# Fitting a nanobody to a DUF1858 domain-containing protein

Let's begin with a glutamate. It sits on a helix of our target, a DUF1858 domain-containing protein, and puts a negative charge amid the mostly nonpolar side chains that our nanobody covers.

Here is the target: MTVYYTIMGYFPVLRRKMDAEFKRVGFKNIKEKRWFLNKVLGKAPYLSNMSIMEMERVISELQKYNNVSEIE

And here is the starting nanobody: EVQLVESGGGVVQPGRSLRLSCAASGFLISDFVVHWVRQAPGKGLEWIGNIFLRGSPLYNPSLKSLVTISRDDSTNTLYLQMNSLRAEDTAIYYCARPGGDGNGFEYWGKGTLVTVSS

The two are predicted to dock like this:
């Protein structure tokens, strides 16, 4: 059984976490963020269109870094 | 094939603690974020939390003070520690993982029942 599940409350929490991680690492603008999305996902979806799995993967990758200067 | 097996449920007195396990097979928990979700009798699904691939947890704000999620990559197992259990924590507890396209939770375990009762 495939259960599509948009659990009440998870999506806003996940989105806030991703935004906070971008800010913590020091991303300053959408161009930098979209570059990173393409690096991690192989595509740069609009932030508003990201799936749960995409956001979770991006967050996990951001957590490798303390500063954007560390990212090659 | 992807499988998730929850264990550790049972009858427990109010105020006690309980630790649940989720054994994963067919994938590595270092590659996919696995979540804890519960369903109380007659209620909808309630997301509890997850732990990200780099080890930081994320919790439902209403449950944050009551739960701790951890994982052991060497045994491919996710854990849910619940403290100060109350009658309203009676539920079936599931672990769940997103599908390959990332559009929701496709893979679920059978669940483990926790009954908080005197």
């Amino acid at each position: 059984m495939t259960v599509y599940y948009t659990i009440m409350g998870y999506f806003p929490v996940l989105r806030r976490k991703m935004d906070a991680e971008f800010k913590r690492v020091g991303f300053k603008n959408i161009k930098e963020k979209r570059w990173f999305l393409n690096k991690v996902l192989g595509k740069a979806p609009y932030l508003s269109n990201m799936s749960i799995m995409e956001m979770e993967r991006v967050i996990s990758e951001l957590q490798k870094y303390n500063n954007v200067s560390e990212i090659e | 094939e992807v499988q998730l097996v929850e264990s550790g449920g049972g009858v427990v007195q109010p105020g006690r603690s309980l630790r649940l396990s989720c054994a994963a097979s067919g994938f590595l928990i270092s590659d996919f974020v696995v979540h804890w979700v519960r369903q109380a009798p007659g209620k909808g699904l309630e997301w509890i939390g997850n732990i990200f691939l780099r080890g930081s947890p994320l919790y439902n704000p209403s449950l944050k003070s009551l739960v701790t999620i951890s994982r052991d990559d060497s045994t491919n197992t996710l854990y849910l520690q619940m403290n100060s259990l109350r009658a309203e924590d009676t539920a079936i507890y599931y672990c769940a993982r997103p599908g390959g396209d990332g559009n929701g939770f496709e893979y679920w375990g059978k669940g483990t029942l926790v009954t908080v009762s005197s």

Every structure and outcome here is computed, and none is measured. Numbering runs sequentially along each chain, with no antibody scheme.

That glutamate is target Glu56. At the start it hydrogen-bonds to binder His35 in CDR1, while Phe52 in CDR2 rests against it. CDR3 reaches target Tyr4, Tyr5 and Met53. Each edit we meet changes the binder, starting from the running best.

## 1. Arg54Ile and Gly100Asp

With Arg54Ile and Gly100Asp, the design is about level with the start by the score. In CDR2, the isoleucine keeps the arginine's contact with target Lys64 and trades Ser60 for Gln63. In CDR3, position 100 only grazes target Met53 either way. We keep the starting design.

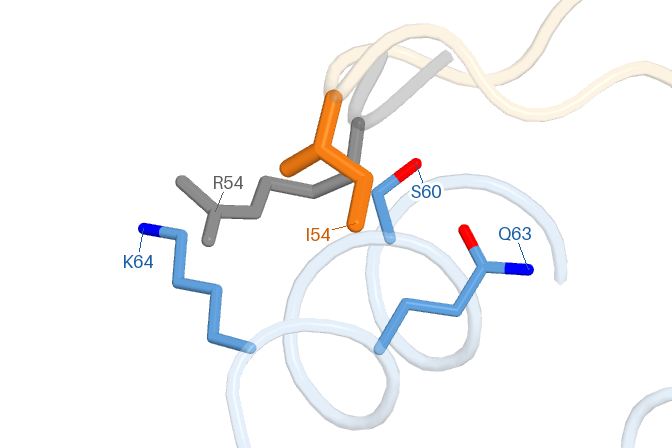
Arg54Ile, with the old side chain gray, the new one orange, and target Ser60, Gln63 and Lys64 blue. The close-ups each come from a single predicted structure, whose polar contacts are dashed; the description keeps to bonds found in a majority of the models.

## 2. Arg54Gly and Ser56Gly

Arg54Gly and Ser56Gly give a better predicted binder. CDR2 gives up the arginine's packing against target Ser60 and Lys64 and the serine's hydrogen bond to target Gln63, which binder Phe52 now reaches. Perhaps the flexible glycines let the loop settle closer, though we cannot credit either alone. Both enter the running best.

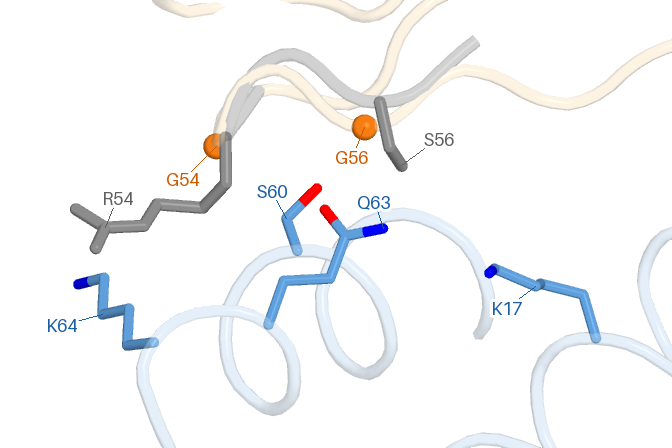
Arg54Gly and Ser56Gly beside target Lys17, Ser60, Gln63 and Lys64.

## 3. Pro98Val

Pro98Val makes the design more likely to bind, by the model. In CDR3, proline only brushes target Met53, whereas valine sits against it, a natural nonpolar pairing. Hydrogen bonds also appear from binder Asp31's backbone to target Arg57, and from binder Asn103 to target Ile52's backbone. We carry the valine forward.

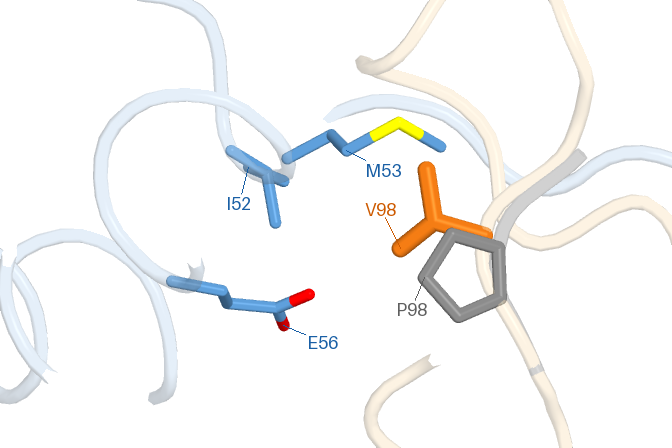
Pro98Val with target Ile52, Met53 and Glu56.

## 4. Phe52Trp and Gly54Arg

Combine Phe52Trp with Gly54Arg, and the design is far inferior by the score. The tryptophan loses target Ser60, as does the backbone of neighbouring binder Leu53. The arginine gains hydrogen bonds but approaches another positive charge, target Arg24. Crowding or repulsion could be responsible.

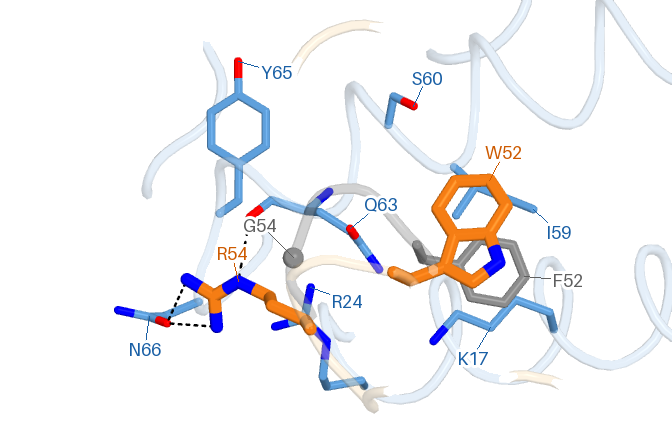
Phe52Trp and Gly54Arg, with the old binder laid onto the new pose, near target Lys17, Arg24, Ser60 and Gln63.

## 5. Leu53Gln and Gly104Leu

Leu53Gln with Gly104Leu yields a poorer predicted binder. The new CDR3 leucine finds target Tyr4, but the CDR2 glutamine loses both the packing and the backbone hydrogen bond that Leu53 makes with target Ser60. That loss may outweigh the gain.

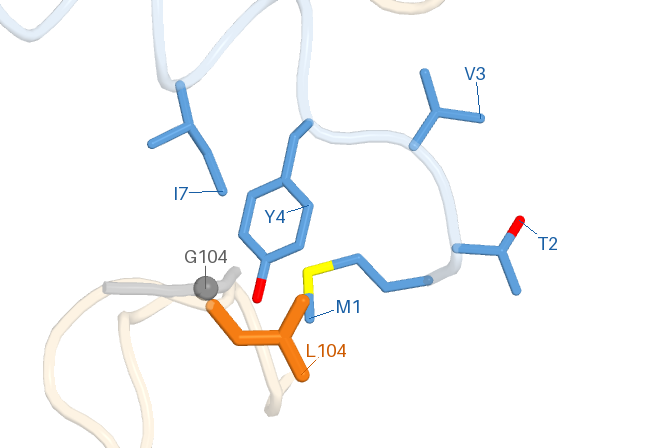
Gly104Leu alongside target Thr2, Val3 and Tyr4.

## 6. Phe52Met and Asp101Val

By the model, Phe52Met and Asp101Val make binding far less likely. The phenylalanine ring spans target Leu14, Lys17, Glu56, Ile59, Ser60 and Gln63, of which methionine keeps only Glu56 and Ile59. The valine loses a faint touch on target Tyr4. The pose shifts and CDR3 loses backbone hydrogen bonds, possibly because a flexible chain anchors less well than a ring.

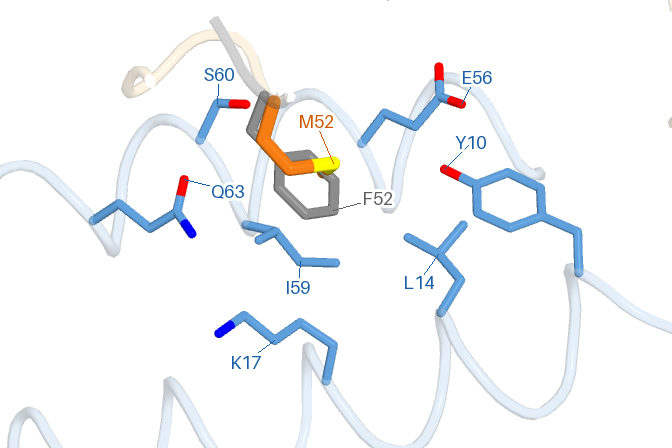
Phe52Met among target Leu14, Lys17, Glu56 and Ile59.

## 7. Leu58Val and Asn103Leu

Next come Leu58Val and Asn103Leu, and a much poorer predicted binder. The shorter valine withdraws from target Lys17 and hardly reaches Val13. Leucine at 103 lacks the amide that bonds to target Ile52's backbone. Either loss could matter.

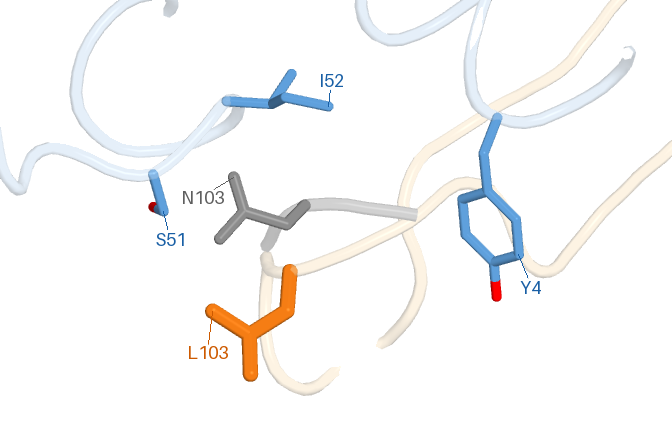
Asn103Leu near target Tyr4, Ser51 and Ile52.

## 8. Phe52Trp and Gly104Thr

The design with Phe52Trp and Gly104Thr is far inferior by the score. The larger ring loses target Lys17, Ser60 and Gln63, and the threonine finds no lasting partner. Binder Phe105 also loses its backbone bond to target Val3. Tryptophan features in design 4 too, suggesting that it fits poorly.

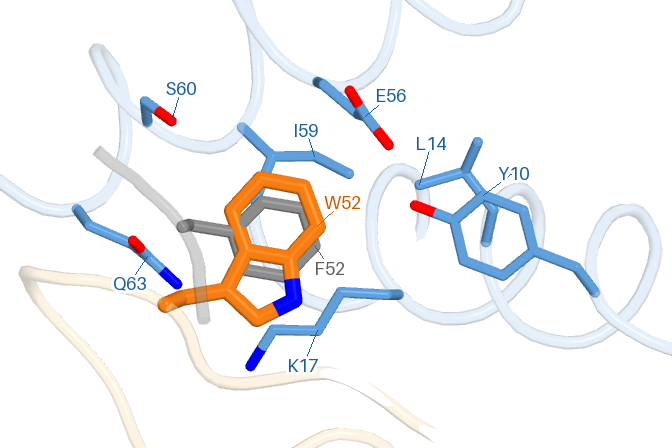
Phe52Trp with target Leu14, Lys17, Ile59, Ser60 and Gln63.

## 9. Gly55Ser

Gly55Ser alone leaves the design much less likely to bind, by the model. Serine turns a glancing contact with target Gln63 into a hydrogen bond. Yet binder Asp31, Phe32 and Phe52 let go of target Arg57, Met53 and Ser60, respectively. CDR2 may need a backbone shape that glycine adopts most easily.

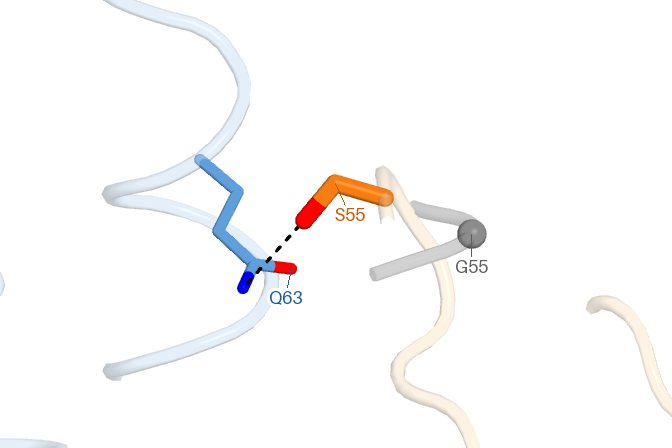
Gly55Ser next to target Gln63.

## 10. Gly54Arg and Gly56Ser

Gly54Arg and Gly56Ser restore the original CDR2, and the result is a poorer predicted binder. The arginine forms a salt bridge with target Glu61 but lies near positive Lys64, and the serine bonds to target Gln63. Meanwhile, binder Phe52 loses target Ser60, and binder Phe105 its backbone bond to target Val3. Local gains seem to cost contacts elsewhere.

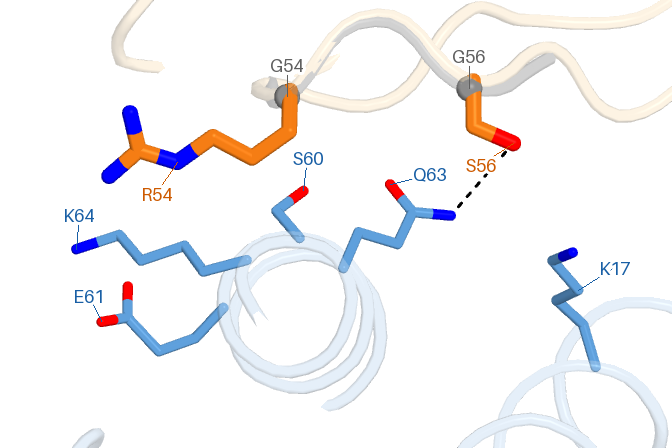
Gly54Arg and Gly56Ser facing target Ser60, Glu61, Gln63 and Lys64.

## 11. Val98Phe

By the score, Val98Phe is inferior to the running best. The ring keeps target Met53 and adds Tyr5, Tyr10 and Ile52. However, binder Phe105 loses target Tyr10, and binder Asp31 its bond to target Arg57. The extra bulk plausibly displaces its neighbours.

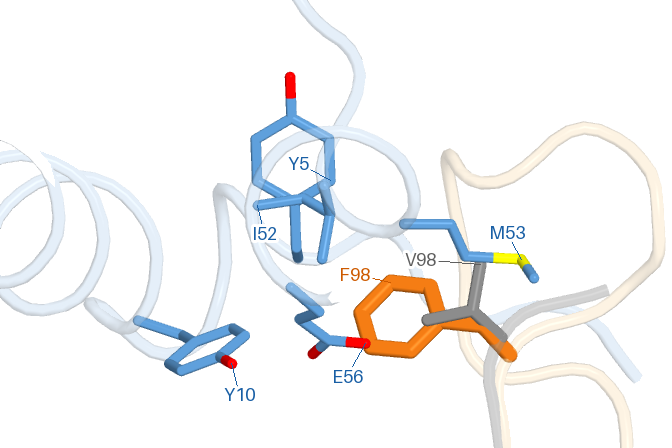
Val98Phe among target Tyr5, Tyr10, Ile52 and Met53.

## 12. Phe52Thr and Gly102Ser

Phe52Thr and Gly102Ser produce a far poorer predicted binder. Threonine replaces the ring's broad packing with a hydrogen bond to target Gln63. Serine loses the glycine's backbone bonds to target Ile52 and Met53. Both loops lose their footing, so we cannot divide the blame.

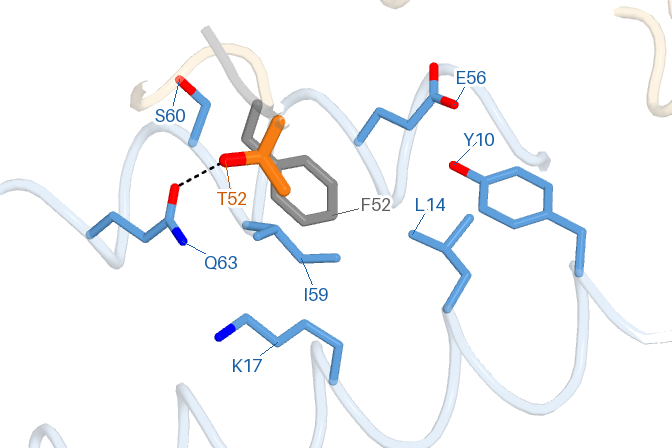
Phe52Thr with target Leu14, Lys17, Ile59 and Gln63.

## 13. Leu58Ile

With Leu58Ile, the model makes binding less likely. Both isomers lie against target Val13 and Lys17, and the contacts don't explain the difference.

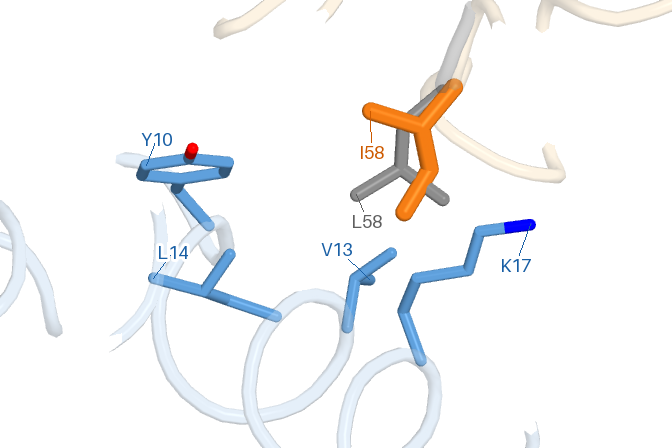
Leu58Ile beside target Val13, Leu14 and Lys17.

## 14. Gly54Ile and Asn103Tyr

Together, Gly54Ile and Asn103Tyr are inferior by the score. The isoleucine reaches target Gln63 and Lys64, and the tyrosine bonds to the target backbone at Asn49 instead of Ile52. Binder Phe52 slips off target Leu14 and Lys17, which may be the price of accommodating the larger residues.

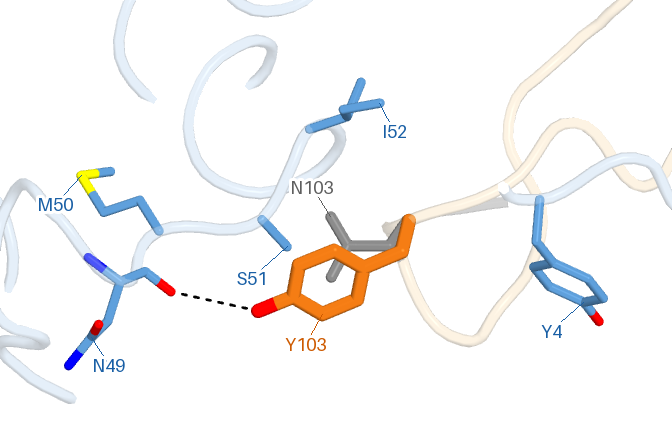
Asn103Tyr near target Asn49, Ser51 and Ile52.

## 15. Phe32Met and Phe52Tyr

From Phe32Met and Phe52Tyr we get a poorer predicted binder. In CDR1, methionine preserves the contact with target Met53. The tyrosine hydrogen-bonds to target Tyr10 but loses Lys17. Even a hydroxyl may unsettle this ring, though the methionine could contribute.

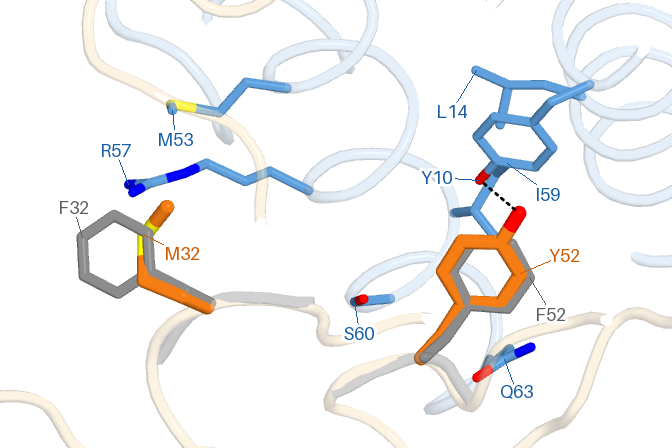
Phe52Tyr and Phe32Met with target Tyr10, Leu14, Met53 and Ile59.

## 16. Leu28Thr and Gly104Thr

Together, Leu28Thr and Gly104Thr are superior by the score. Position 28 in CDR1 has no stable target contact before or after. Threonine 104 rests on target Thr2 and Tyr4, which glycine only skims, and binder Val98 gains target Ile52. The contacts point toward 104, but no design isolates it. Both edits join the running best.

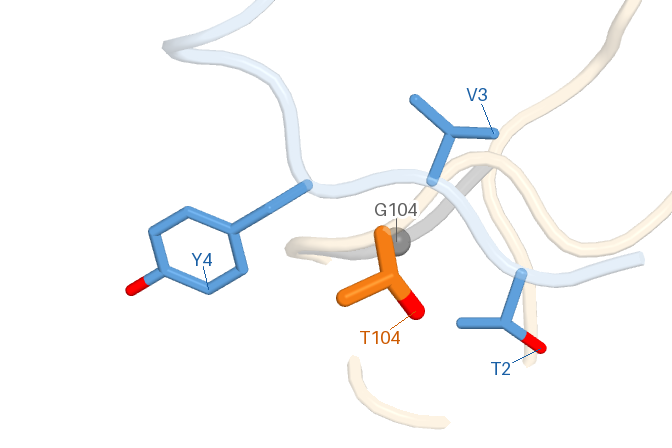
Gly104Thr alongside target Thr2, Val3 and Tyr4.

## 17. Val98Glu

Val98Glu is far less likely to bind, by the model. The side chain leaves target Ile52 and Met53 for Tyr5, and brings its negative charge close to target Glu56. That glutamate also loses its hydrogen bond with binder His35. Repulsion is the likely culprit.

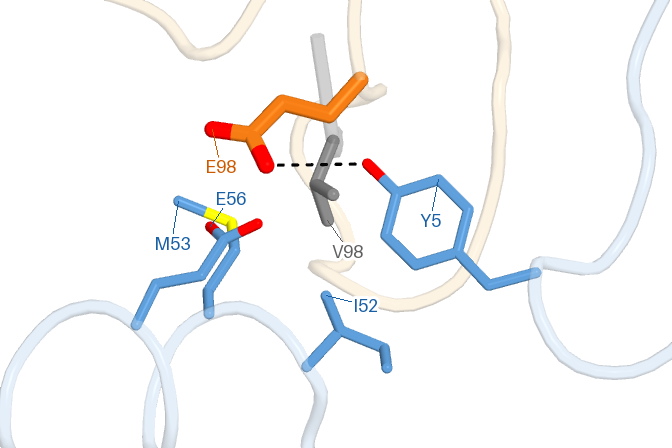
Val98Glu near target Tyr5, Ile52, Met53 and Glu56.

## 18. Asn50Trp

Asn50Trp gives a much poorer predicted binder. This CDR2 asparagine scarcely meets target Tyr10, whereas tryptophan presses on target Ile59. The pose shifts, and binder framework residues Val37, Leu45 and Trp47 all lose target Met8. The big ring may act as a wedge.

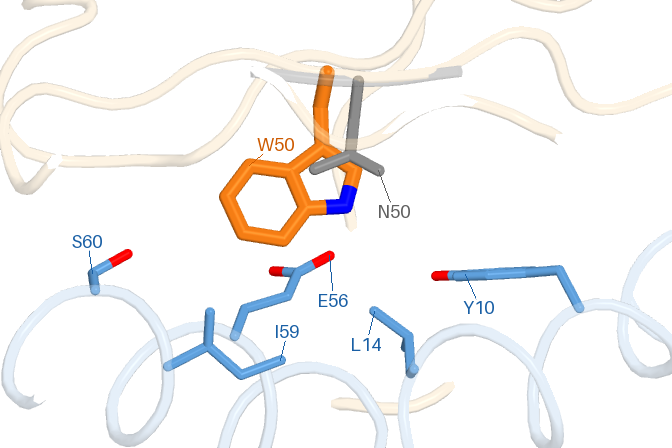
Asn50Trp among target Tyr10, Leu14, Glu56 and Ile59.

## 19. Gly56Asp and Val98Tyr

With Gly56Asp and Val98Tyr, the design is far inferior by the score. The aspartate gains a salt bridge to target Lys17 and a hydrogen bond to Gln63, and the tyrosine adds target Tyr10. But binder Val37 and Leu45 lose target Met8, and binder Asp31 loses target Arg57. As in design 11, added bulk may disturb the wider fit.

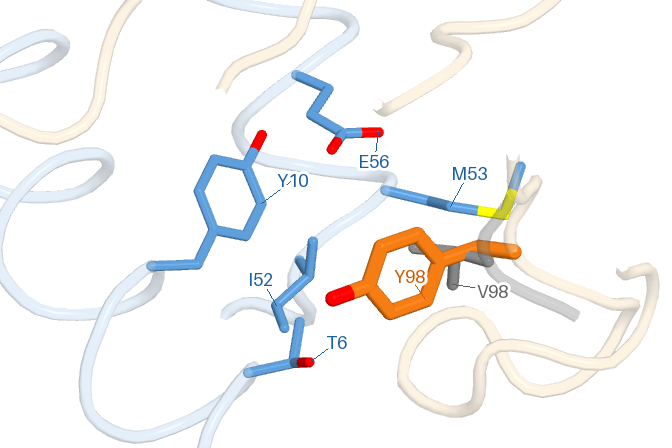
Val98Tyr with target Tyr10, Ile52, Met53 and Glu56.

## What this target wants

The overall best is design 16, a far better predicted binder than the start. It carries Leu28Thr, Arg54Gly, Ser56Gly, Pro98Val and Gly104Thr.

Here is its sequence: EVQLVESGGGVVQPGRSLRLSCAASGFTISDFVVHWVRQAPGKGLEWIGNIFLGGGPLYNPSLKSLVTISRDDSTNTLYLQMNSLRAEDTAIYYCARVGGDGNTFEYWGKGTLVTVSS

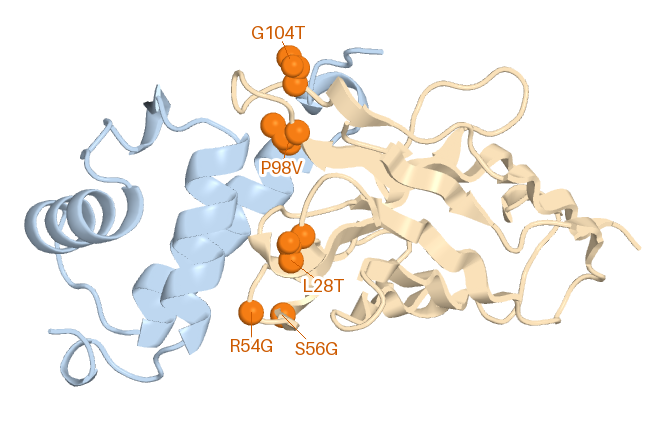
The whole final complex, with the target pale blue, the binder pale orange, and side chains that differ from the start as orange spheres.

In CDR2, the predictions favor phenylalanine at 52, bridging target Leu14 and Lys17 to the helix bearing Glu56. Every replacement fares worse, though each comes with a second edit. Around it, they favor leucines at 53 and 58 and glycines from 54 to 56.

In CDR3, they favor a compact, nonpolar valine at 98 against target Ile52 and Met53. Binder Gly102, Asn103 and Phe105 hydrogen-bond to the target backbone, and binder Thr104 covers target Thr2 and Tyr4. The modelled interface also includes binder His35 bonded to target Glu56, and nonpolar framework residues around target Met8.

The predictions disfavor negative charge or aromatic bulk at binder position 98, tryptophan at 50 and serine at 55. So when an edit gains you a contact, check what the rest of the interface gives up for it.